Biochemist: This site on a bacterial transposase IS200-like domain-containing protein mixes greasy side chains with acidic and basic ones. How does a nanobody cover the former while accommodating the charges?

The target sequence is: MAGYRTLRFAIARYLFHCRFAHRLNGGQEWFFHSCGGLMPNYRRAWMPGGTWFFTVALLQRRDNDLLTRRIDDLREAVRATRRAHPFIIHGWVVLPEHLHCVLELPPDDSDFALRWRLIKMGFSKRLPAGERLSASRRRRGERGIWQRRYWEHLIRDEADFAAHLDYVHFNPVKHGLAARVADWPYSTFHRHVQAGRYPEDWGG

The starting nanobody is: QLQLVESGGGLVQAGGSLRLSCTASGSYEAAGWFRQGPGKEREFVAVIYVIDGTTYYVDSVKGRFTISRDNAKNTLYLQMNSLKSEDTAVYYCAARTSVISRNLYWGKGTRVTVSS

The two are predicted to dock like this:
Amino acid sequence: MAGYRTLRFAIARYLFHCRFAHRLNGGQEWFFHSCGGLMPNYRRAWMPGGTWFFTVALLQRRDNDLLTRRIDDLREAVRATRRAHPFIIHGWVVLPEHLHCVLELPPDDSDFALRWRLIKMGFSKRLPAGERLSASRRRRGERGIWQRRYWEHLIRDEADFAAHLDYVHFNPVKHGLAARVADWPYSTFHRHVQAGRYPEDWGG
Amino acid sequence: QLQLVESGGGLVQAGGSLRLSCTASGSYEAAGWFRQGPGKEREFVAVIYVIDGTTYYVDSVKGRFTISRDNAKNTLYLQMNSLKSEDTAVYYCAARTSVISRNLYWGKGTRVTVSS
Repeated sequence: MAGYRTLRFAIARYLFHCRFAHRLNGGQEWFFHSCGGLMPNYRRAWMPGGTWFFTVALLQRRDNDLLTRRIDDLREAVRATRRAHPFIIHGWVVLPEHLHCVLELPPDDSDFALRWRLIKMGFSKRLPAGERLSASRRRRGERGIWQRRYWEHLIRDEADFAAHLDYVHFNPVKHGLAARVADWPYSTFHRHVQAGRYPEDWGG
Repeated sequence: QLQLVESGGGLVQAGGSLRLSCTASGSYEAAGWFRQGPGKEREFVAVIYVIDGTTYYVDSVKGRFTISRDNAKNTLYLQMNSLKSEDTAVYYCAARTSVISRNLYWGKGTRVTVSS
């Protein structure tokens, strides 16, 4: 109960203070380094291209369970993209028609737009053609399945990281899809319980 | 304070192999190796992330160096194969205890000399 209330307040506070400027495609390096300079090579090579929170959604949100119904296709698209363009998954929850995640990009690599394009295309191409199409989206290889835009937020500090990780893992309960966080199978929560970050009964 | 202790440095002929070790006194989120050659800046070599075992390497060592970790011993390794004279450097173990923090904990370093 206490963790549930704390998560809700912390997320609301962070989201209220986020600016639209955080939603840059491929250009977030200047934003990340607002002090105007390149860091020395060895620090940038070690320091990640940022740790980011994302919300990515299907075009049709109502009465759509495509992501969970086709979870293996999504997992394969993510795996293929990670193989070609690595990133660290700190947290990820898949809901029927949208997902939330916290990802860390490699040193000096901030191109999350490429990664999302590849994940979306990889998922869409693995689906039966009848799962849907629109003429306006066919030329981009997304097959009219995904919203084009997504929400991104650069994680700024440890408190921000913890709040967003909590938000990711609690989200199925927030949406009424599960009574307890532990009951949702499409989640990194279970890995984090094993790692000692969360008690098994957290959020529920 | 996290303490890091390197070992395994030495003199080796070009084309040879060497394995460096780094034992940590506590937990970390990511750990890796940097090196500093004579008269040069310290440069990134390799990193491994604890959460999922993901690794990154500087291009000059890809295919020749392998970073790995023994969880039971809390020990980080750098297997260096096909060594070249330009690999001559003091090699430093470094670790990050936080996803966001830019502060690294550093070992004292171990010298690797590659002779032609």

Structural biologist: Every structure and binding effect here is a computed estimate, not a measurement. Numbering is sequential along each chain, with no antibody scheme. Initially, binder Phe34, Phe44, Val47, Arg96 and Leu104 surround target Trp46, while binder Val99 and Ile100 cover a patch around target Thr51. Binder Asp52 and Arg96 form salt bridges with target Arg82 and Glu104, respectively.

Biochemist: Would a variant with I51H, S98Y and V99K outcompete the starting design?

Structural biologist: No, it is predicted to lose badly. Originally, binder Ile51 grazes the target, Ser98 hydrogen-bonds to target Glu158, and Val99 rests against target Thr51, His90 and Phe161. The variant has no reliable placement. Burying lysine's charge could be costly, but the three changes cannot be separated. The starting design remains the incumbent, our best so far.

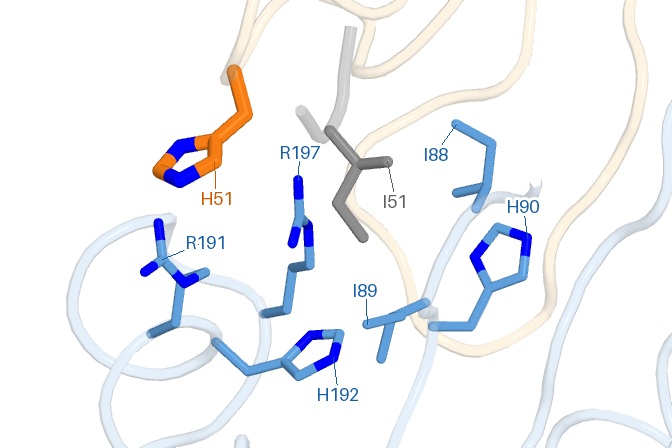
I51H is shown near target Ile88, Ile89 and His90, with the old side chain gray, the new one orange and target residues blue. Throughout, dashed lines are the polar contacts of just the one model drawn; the text goes by what most predictions agree on, which may be fewer bonds.

Biochemist: What is the verdict on Y49F?

Structural biologist: Neutral; predicted binding is about flat, so Tyr49 stays. Either ring lies against target Ile88, although the pose shifts, suggesting that the hydroxyl adds little here.

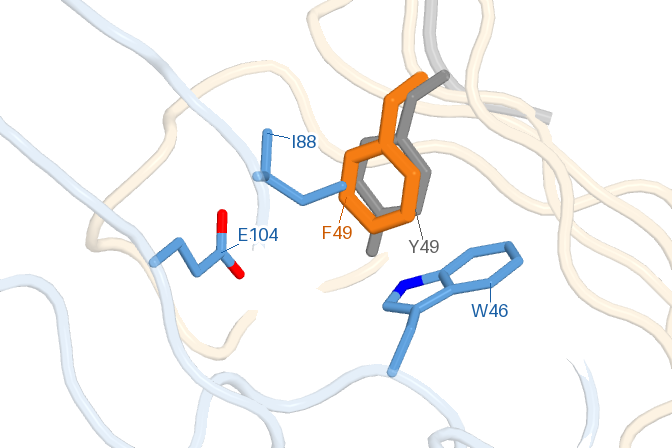
Y49F is shown with target Trp46, Ile88 and Glu104.

Biochemist: Is binding preserved, improved or reduced following L104V?

Structural biologist: Improved, by prediction, making this variant the incumbent. Both side chains contact target Trp46, but the binder repositions, and its Phe44 leaves that tryptophan and gains target Pro107. The shorter valine may let this hydrophobic face settle more comfortably.

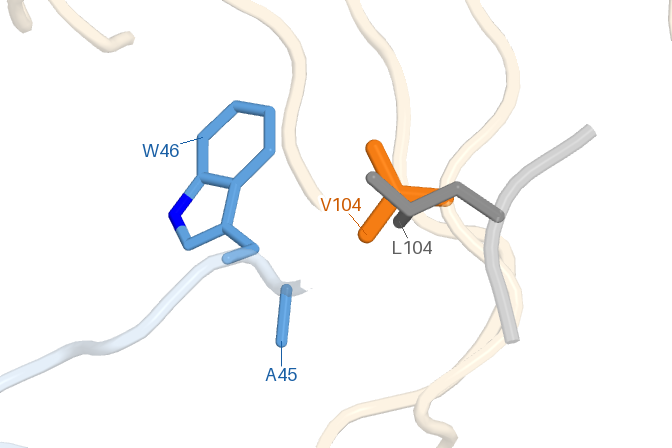
L104V is shown with target Ala45 and Trp46.

Biochemist: Are I51E, A95F and V99Y together good or bad news?

Structural biologist: Bad news for predicted binding, so none is kept. Binder Glu51 gains a salt bridge to target Arg197, and in the shifted pose binder Tyr49 hydrogen-bonds to target Glu104. Binder position 95 still only brushes target Trp46. Binder Tyr99 keeps target His90 but loses Thr51 and Phe161, and that lost packing may outweigh the polar gains.

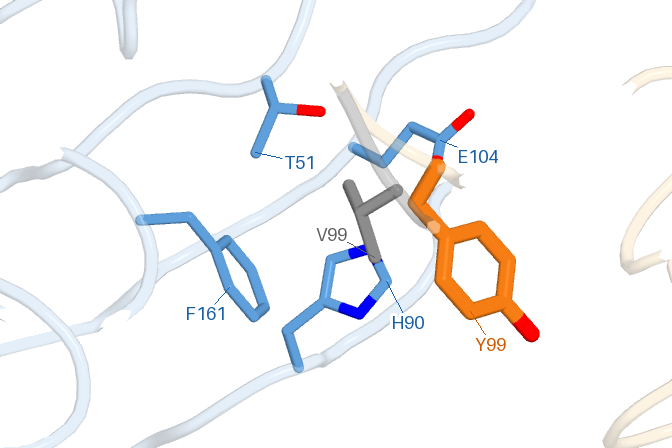
V99Y is shown with target Thr51, His90, Glu104 and Phe161.

Biochemist: Would the A30L, V99Q and I100Y variant outcompete the incumbent?

Structural biologist: No, it is expected to fall far behind. In the incumbent, Ala30 sits against target Trp46, while binder Val99 and Ile100 share target Thr51 and Phe161. The variant cannot be placed with confidence, so crowding or misplaced polarity is only a guess.

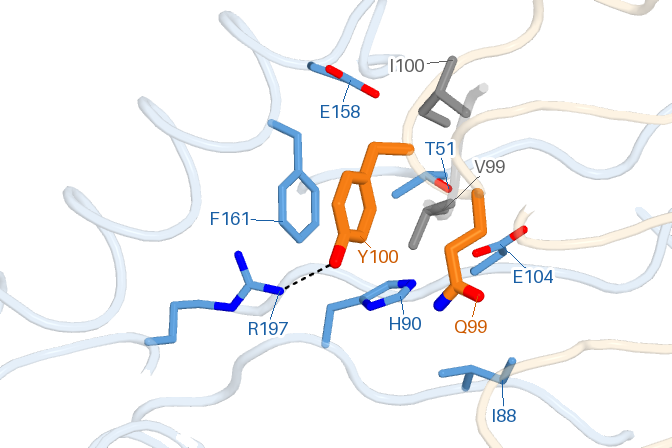
I100Y and V99Q are shown with target Thr51, His90, Glu158 and Phe161.

Biochemist: What verdict would you give A31V?

Structural biologist: Neutral; modelled binding hardly moves, and the incumbent stands. The pose shifts, but alanine and valine both merely skim target Trp46, so the added carbons probably bury little surface.

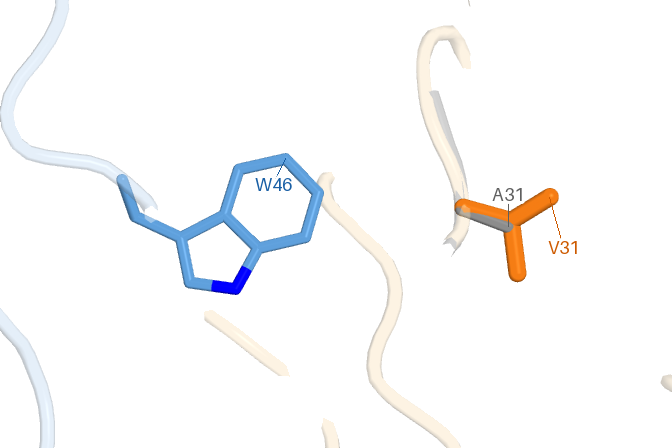
A31V is shown near target Trp46, with the old binder laid onto the new pose.

Biochemist: Does I100S preserve, improve or reduce binding?

Structural biologist: Predicted binding is preserved, and the change is not adopted. Binder Ile100 contacts target Thr51, Ile155, Asp157, Glu158 and Phe161, whereas serine keeps only Asp157. Binder Val99 also loses target Thr51. Isoleucine's packing seems worth less than it looks, perhaps because it shields acidic groups from water.

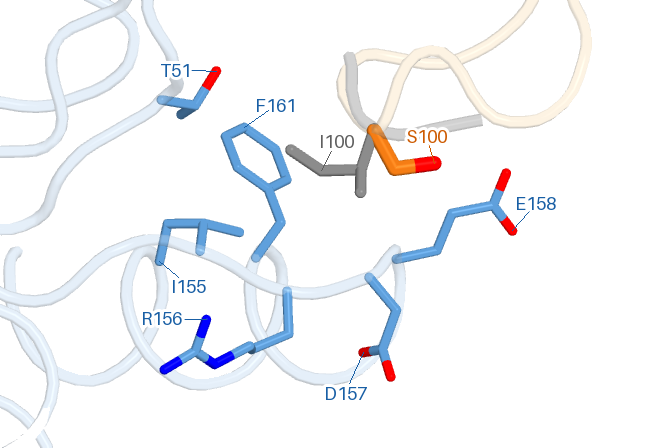
I100S is shown with target Thr51, Ile155, Asp157, Glu158 and Phe161.

Biochemist: Is Y49R good or bad news?

Structural biologist: Very bad news in the prediction, so tyrosine stays. Its ring lies against target Ile88 and Glu104, while the arginine variant has no dependable pose. Since phenylalanine is tolerated, I infer that this spot suits a neutral aromatic ring better than a flexible cation.

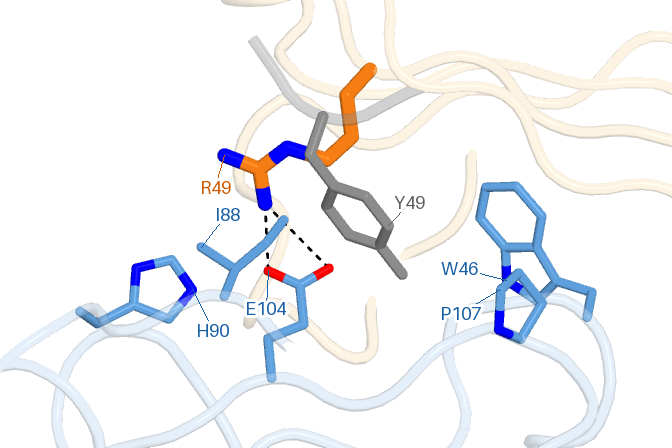
Y49R is shown with target Trp46, Ile88 and Glu104.

Biochemist: Would D52R outcompete the incumbent?

Structural biologist: No, it is predicted to lose by a wide margin. Binder Asp52 pairs with target Arg82, and the change would replace that attraction with neighbouring positive charges. Repulsion is a plausible cause, though no trustworthy pose emerges to show it.

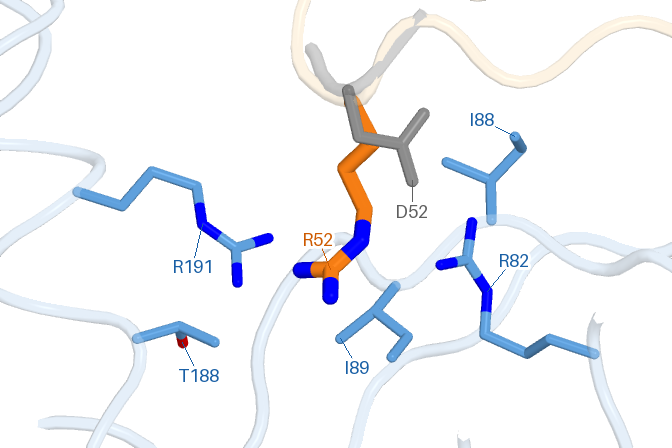
D52R is shown near target Arg82 and Ile88, with the variant laid onto the earlier design's pose.

Biochemist: What is the verdict on A31L, A94G and V99Y together?

Structural biologist: Unfavourable; computed binding goes down and the incumbent holds. Binder position 31 stays marginal to target Trp46, while glycine removes the methyl that binder Ala94 presses against that ring. Binder Tyr99 retains target His90 and Phe161 but loses Thr51. Either loss could matter. Both Tyr99 variants give up that threonine, but neither isolates the change.

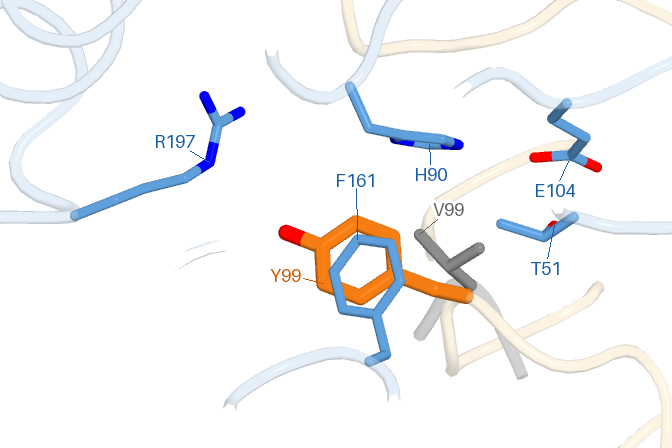
V99Y is shown with target Thr51, His90, Phe161 and Arg197.

Biochemist: Is binding preserved, improved or reduced following I100H?

Structural biologist: Reduced, as modelled, so isoleucine stays. Histidine keeps target Asp157, Glu158 and Phe161 but loses Thr51 and Ile155, and binder Val99 also parts from Thr51. Serine incurs those losses without penalty, so they are an insufficient explanation. The pose shifts here, hinting that a rigid ring is harder to accommodate.

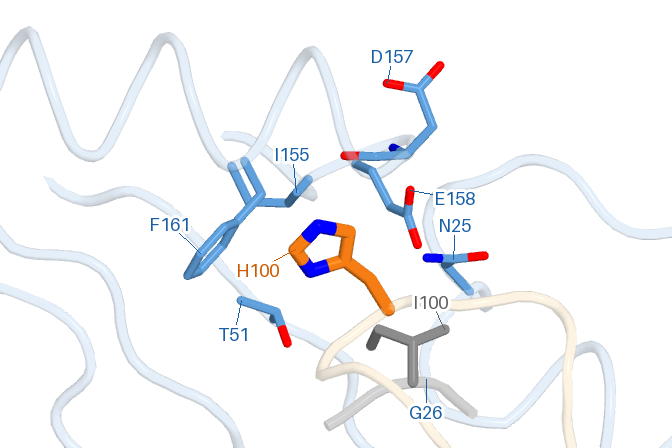
I100H is shown with target Thr51, Ile155, Asp157, Glu158 and Phe161.

Biochemist: Is E29R good or bad news?

Structural biologist: Good news; predicted binding rises, and E29R joins L104V in the incumbent. Binder Glu29 has no consistent partner, whereas arginine forms a salt bridge with target Glu158. Binder Val99 gains backbone hydrogen bonds to target Thr51 and Glu158 while leaving His90, and binder Ile100 gains target Arg156 while leaving Thr51. A cation probably suits this acidic stretch and helps seat the neighbouring binder loop.

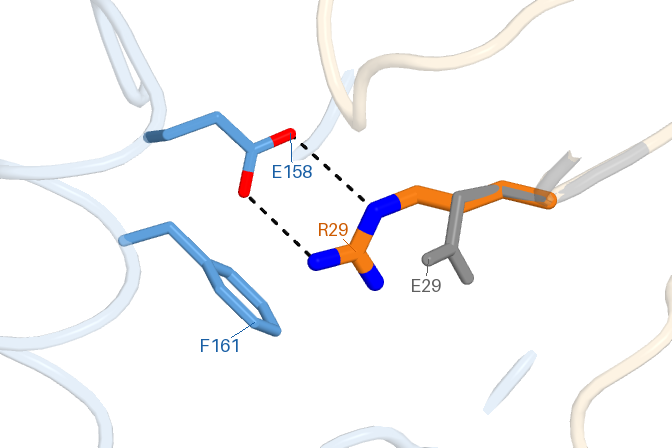
E29R is shown near target Glu158 and Phe161, with the old binder laid onto the new pose.

Biochemist: Would a variant with Y49A, Y56H and R102Y outcompete the incumbent?

Structural biologist: No, its expected binding is far poorer. In the incumbent, Tyr49 covers target Ile88 and Glu104, and binder Tyr56 lies against target Pro86, Pro106 and Asp108, hydrogen-bonding to the aspartate. Binder Arg102 only grazes target Arg156. The variant finds no convincing pose. Losing the tyrosines' broad faces is a likely cause, but no single change can be blamed.

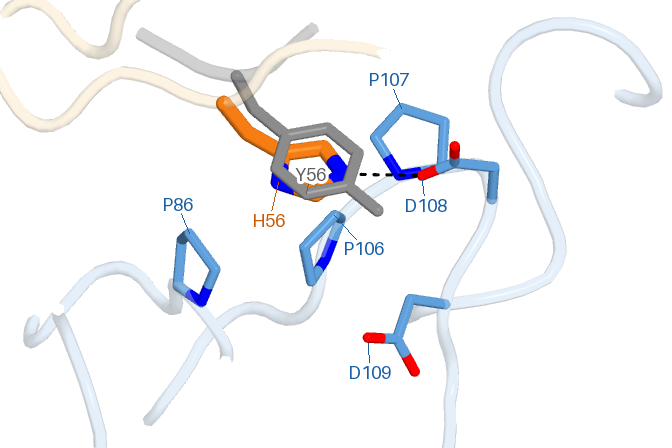
Y56H is shown with target Pro86, Pro106, Pro107 and Asp108.

Biochemist: What verdict would you give T54S?

Structural biologist: Neutral; predicted binding is about level, and threonine stays. Binder Thr54 hydrogen-bonds to target Arg82 and leans on Ile88. In a shifted pose, serine loses the bond and scarcely reaches Ile88, so those contacts appear dispensable.

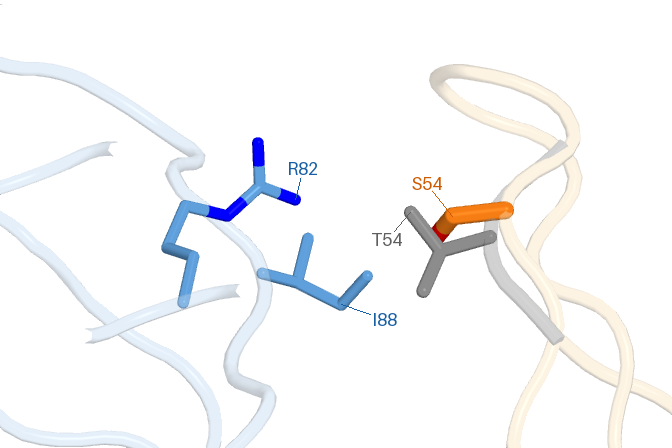
T54S is shown with target Arg82 and Ile88.

Biochemist: Is binding preserved, improved or reduced following A31M, S98G and I100A?

Structural biologist: Greatly improved, by prediction, and all three are kept. Binder Met31 brushes target Trp46, where alanine has no steady contact. Binder Gly98 gives up serine's hydrogen bond to target Glu158, and binder Ala100 only grazes target Arg156, where isoleucine sits against Arg156 and Asp157.

The gains appear nearby. Binder Arg29 now meets target Phe161, and binder Val99 meets target Ile155 and Asp157, though its backbone bond to Thr51 goes. Smaller neighbours may let valine nestle in better, but the credit belongs to the combination.

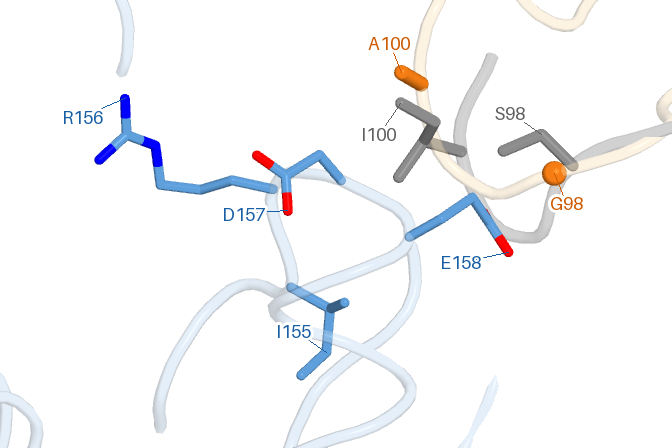
I100A and S98G are shown with target Ile155, Arg156, Asp157 and Glu158.

Biochemist: Which design is best overall?

Structural biologist: The one carrying E29R, A31M, S98G, I100A and L104V. Its interface is confidently modelled, and it is predicted to bind far better than the start.

Its sequence is: QLQLVESGGGLVQAGGSLRLSCTASGSYRAMGWFRQGPGKEREFVAVIYVIDGTTYYVDSVKGRFTISRDNAKNTLYLQMNSLKSEDTAVYYCAARTGVASRNVYWGKGTRVTVSS

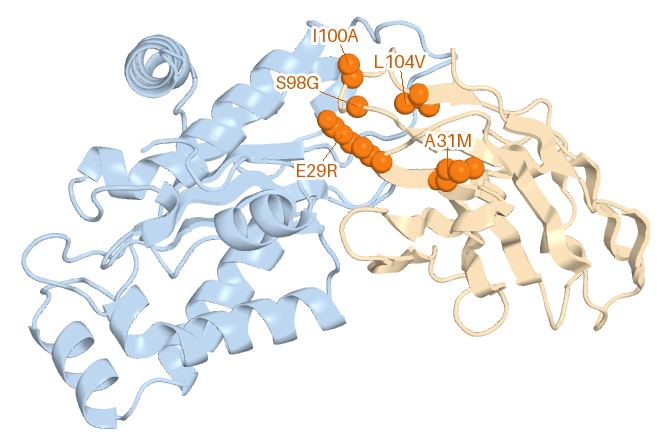
The whole final complex is shown with the target pale blue, the binder pale orange and side chains that differ from the start as orange spheres.

Biochemist: What does this target want from a binder?

Structural biologist: The predictions favor a largely hydrophobic cradle for target Trp46, built from binder Ala30, Phe34, Val47, Ala94, Arg96 and Val104, with valine preferred to leucine at 104. They favor an aromatic ring at binder 49 against target Ile88, and the best design retains Tyr56 against the target's prolines. Charges are matched: binder Arg29 with target Glu158, binder Asp52 with target Arg82, and binder Arg96, never varied, with target Glu104. Binder Val99 fares best with small neighbours, in a design that also carries Met31.

The predictions argue against arginine at binder 49 or 52 and histidine at 100. Replacing Val99 with something larger or more polar also looks risky, although that evidence comes entirely from combined changes.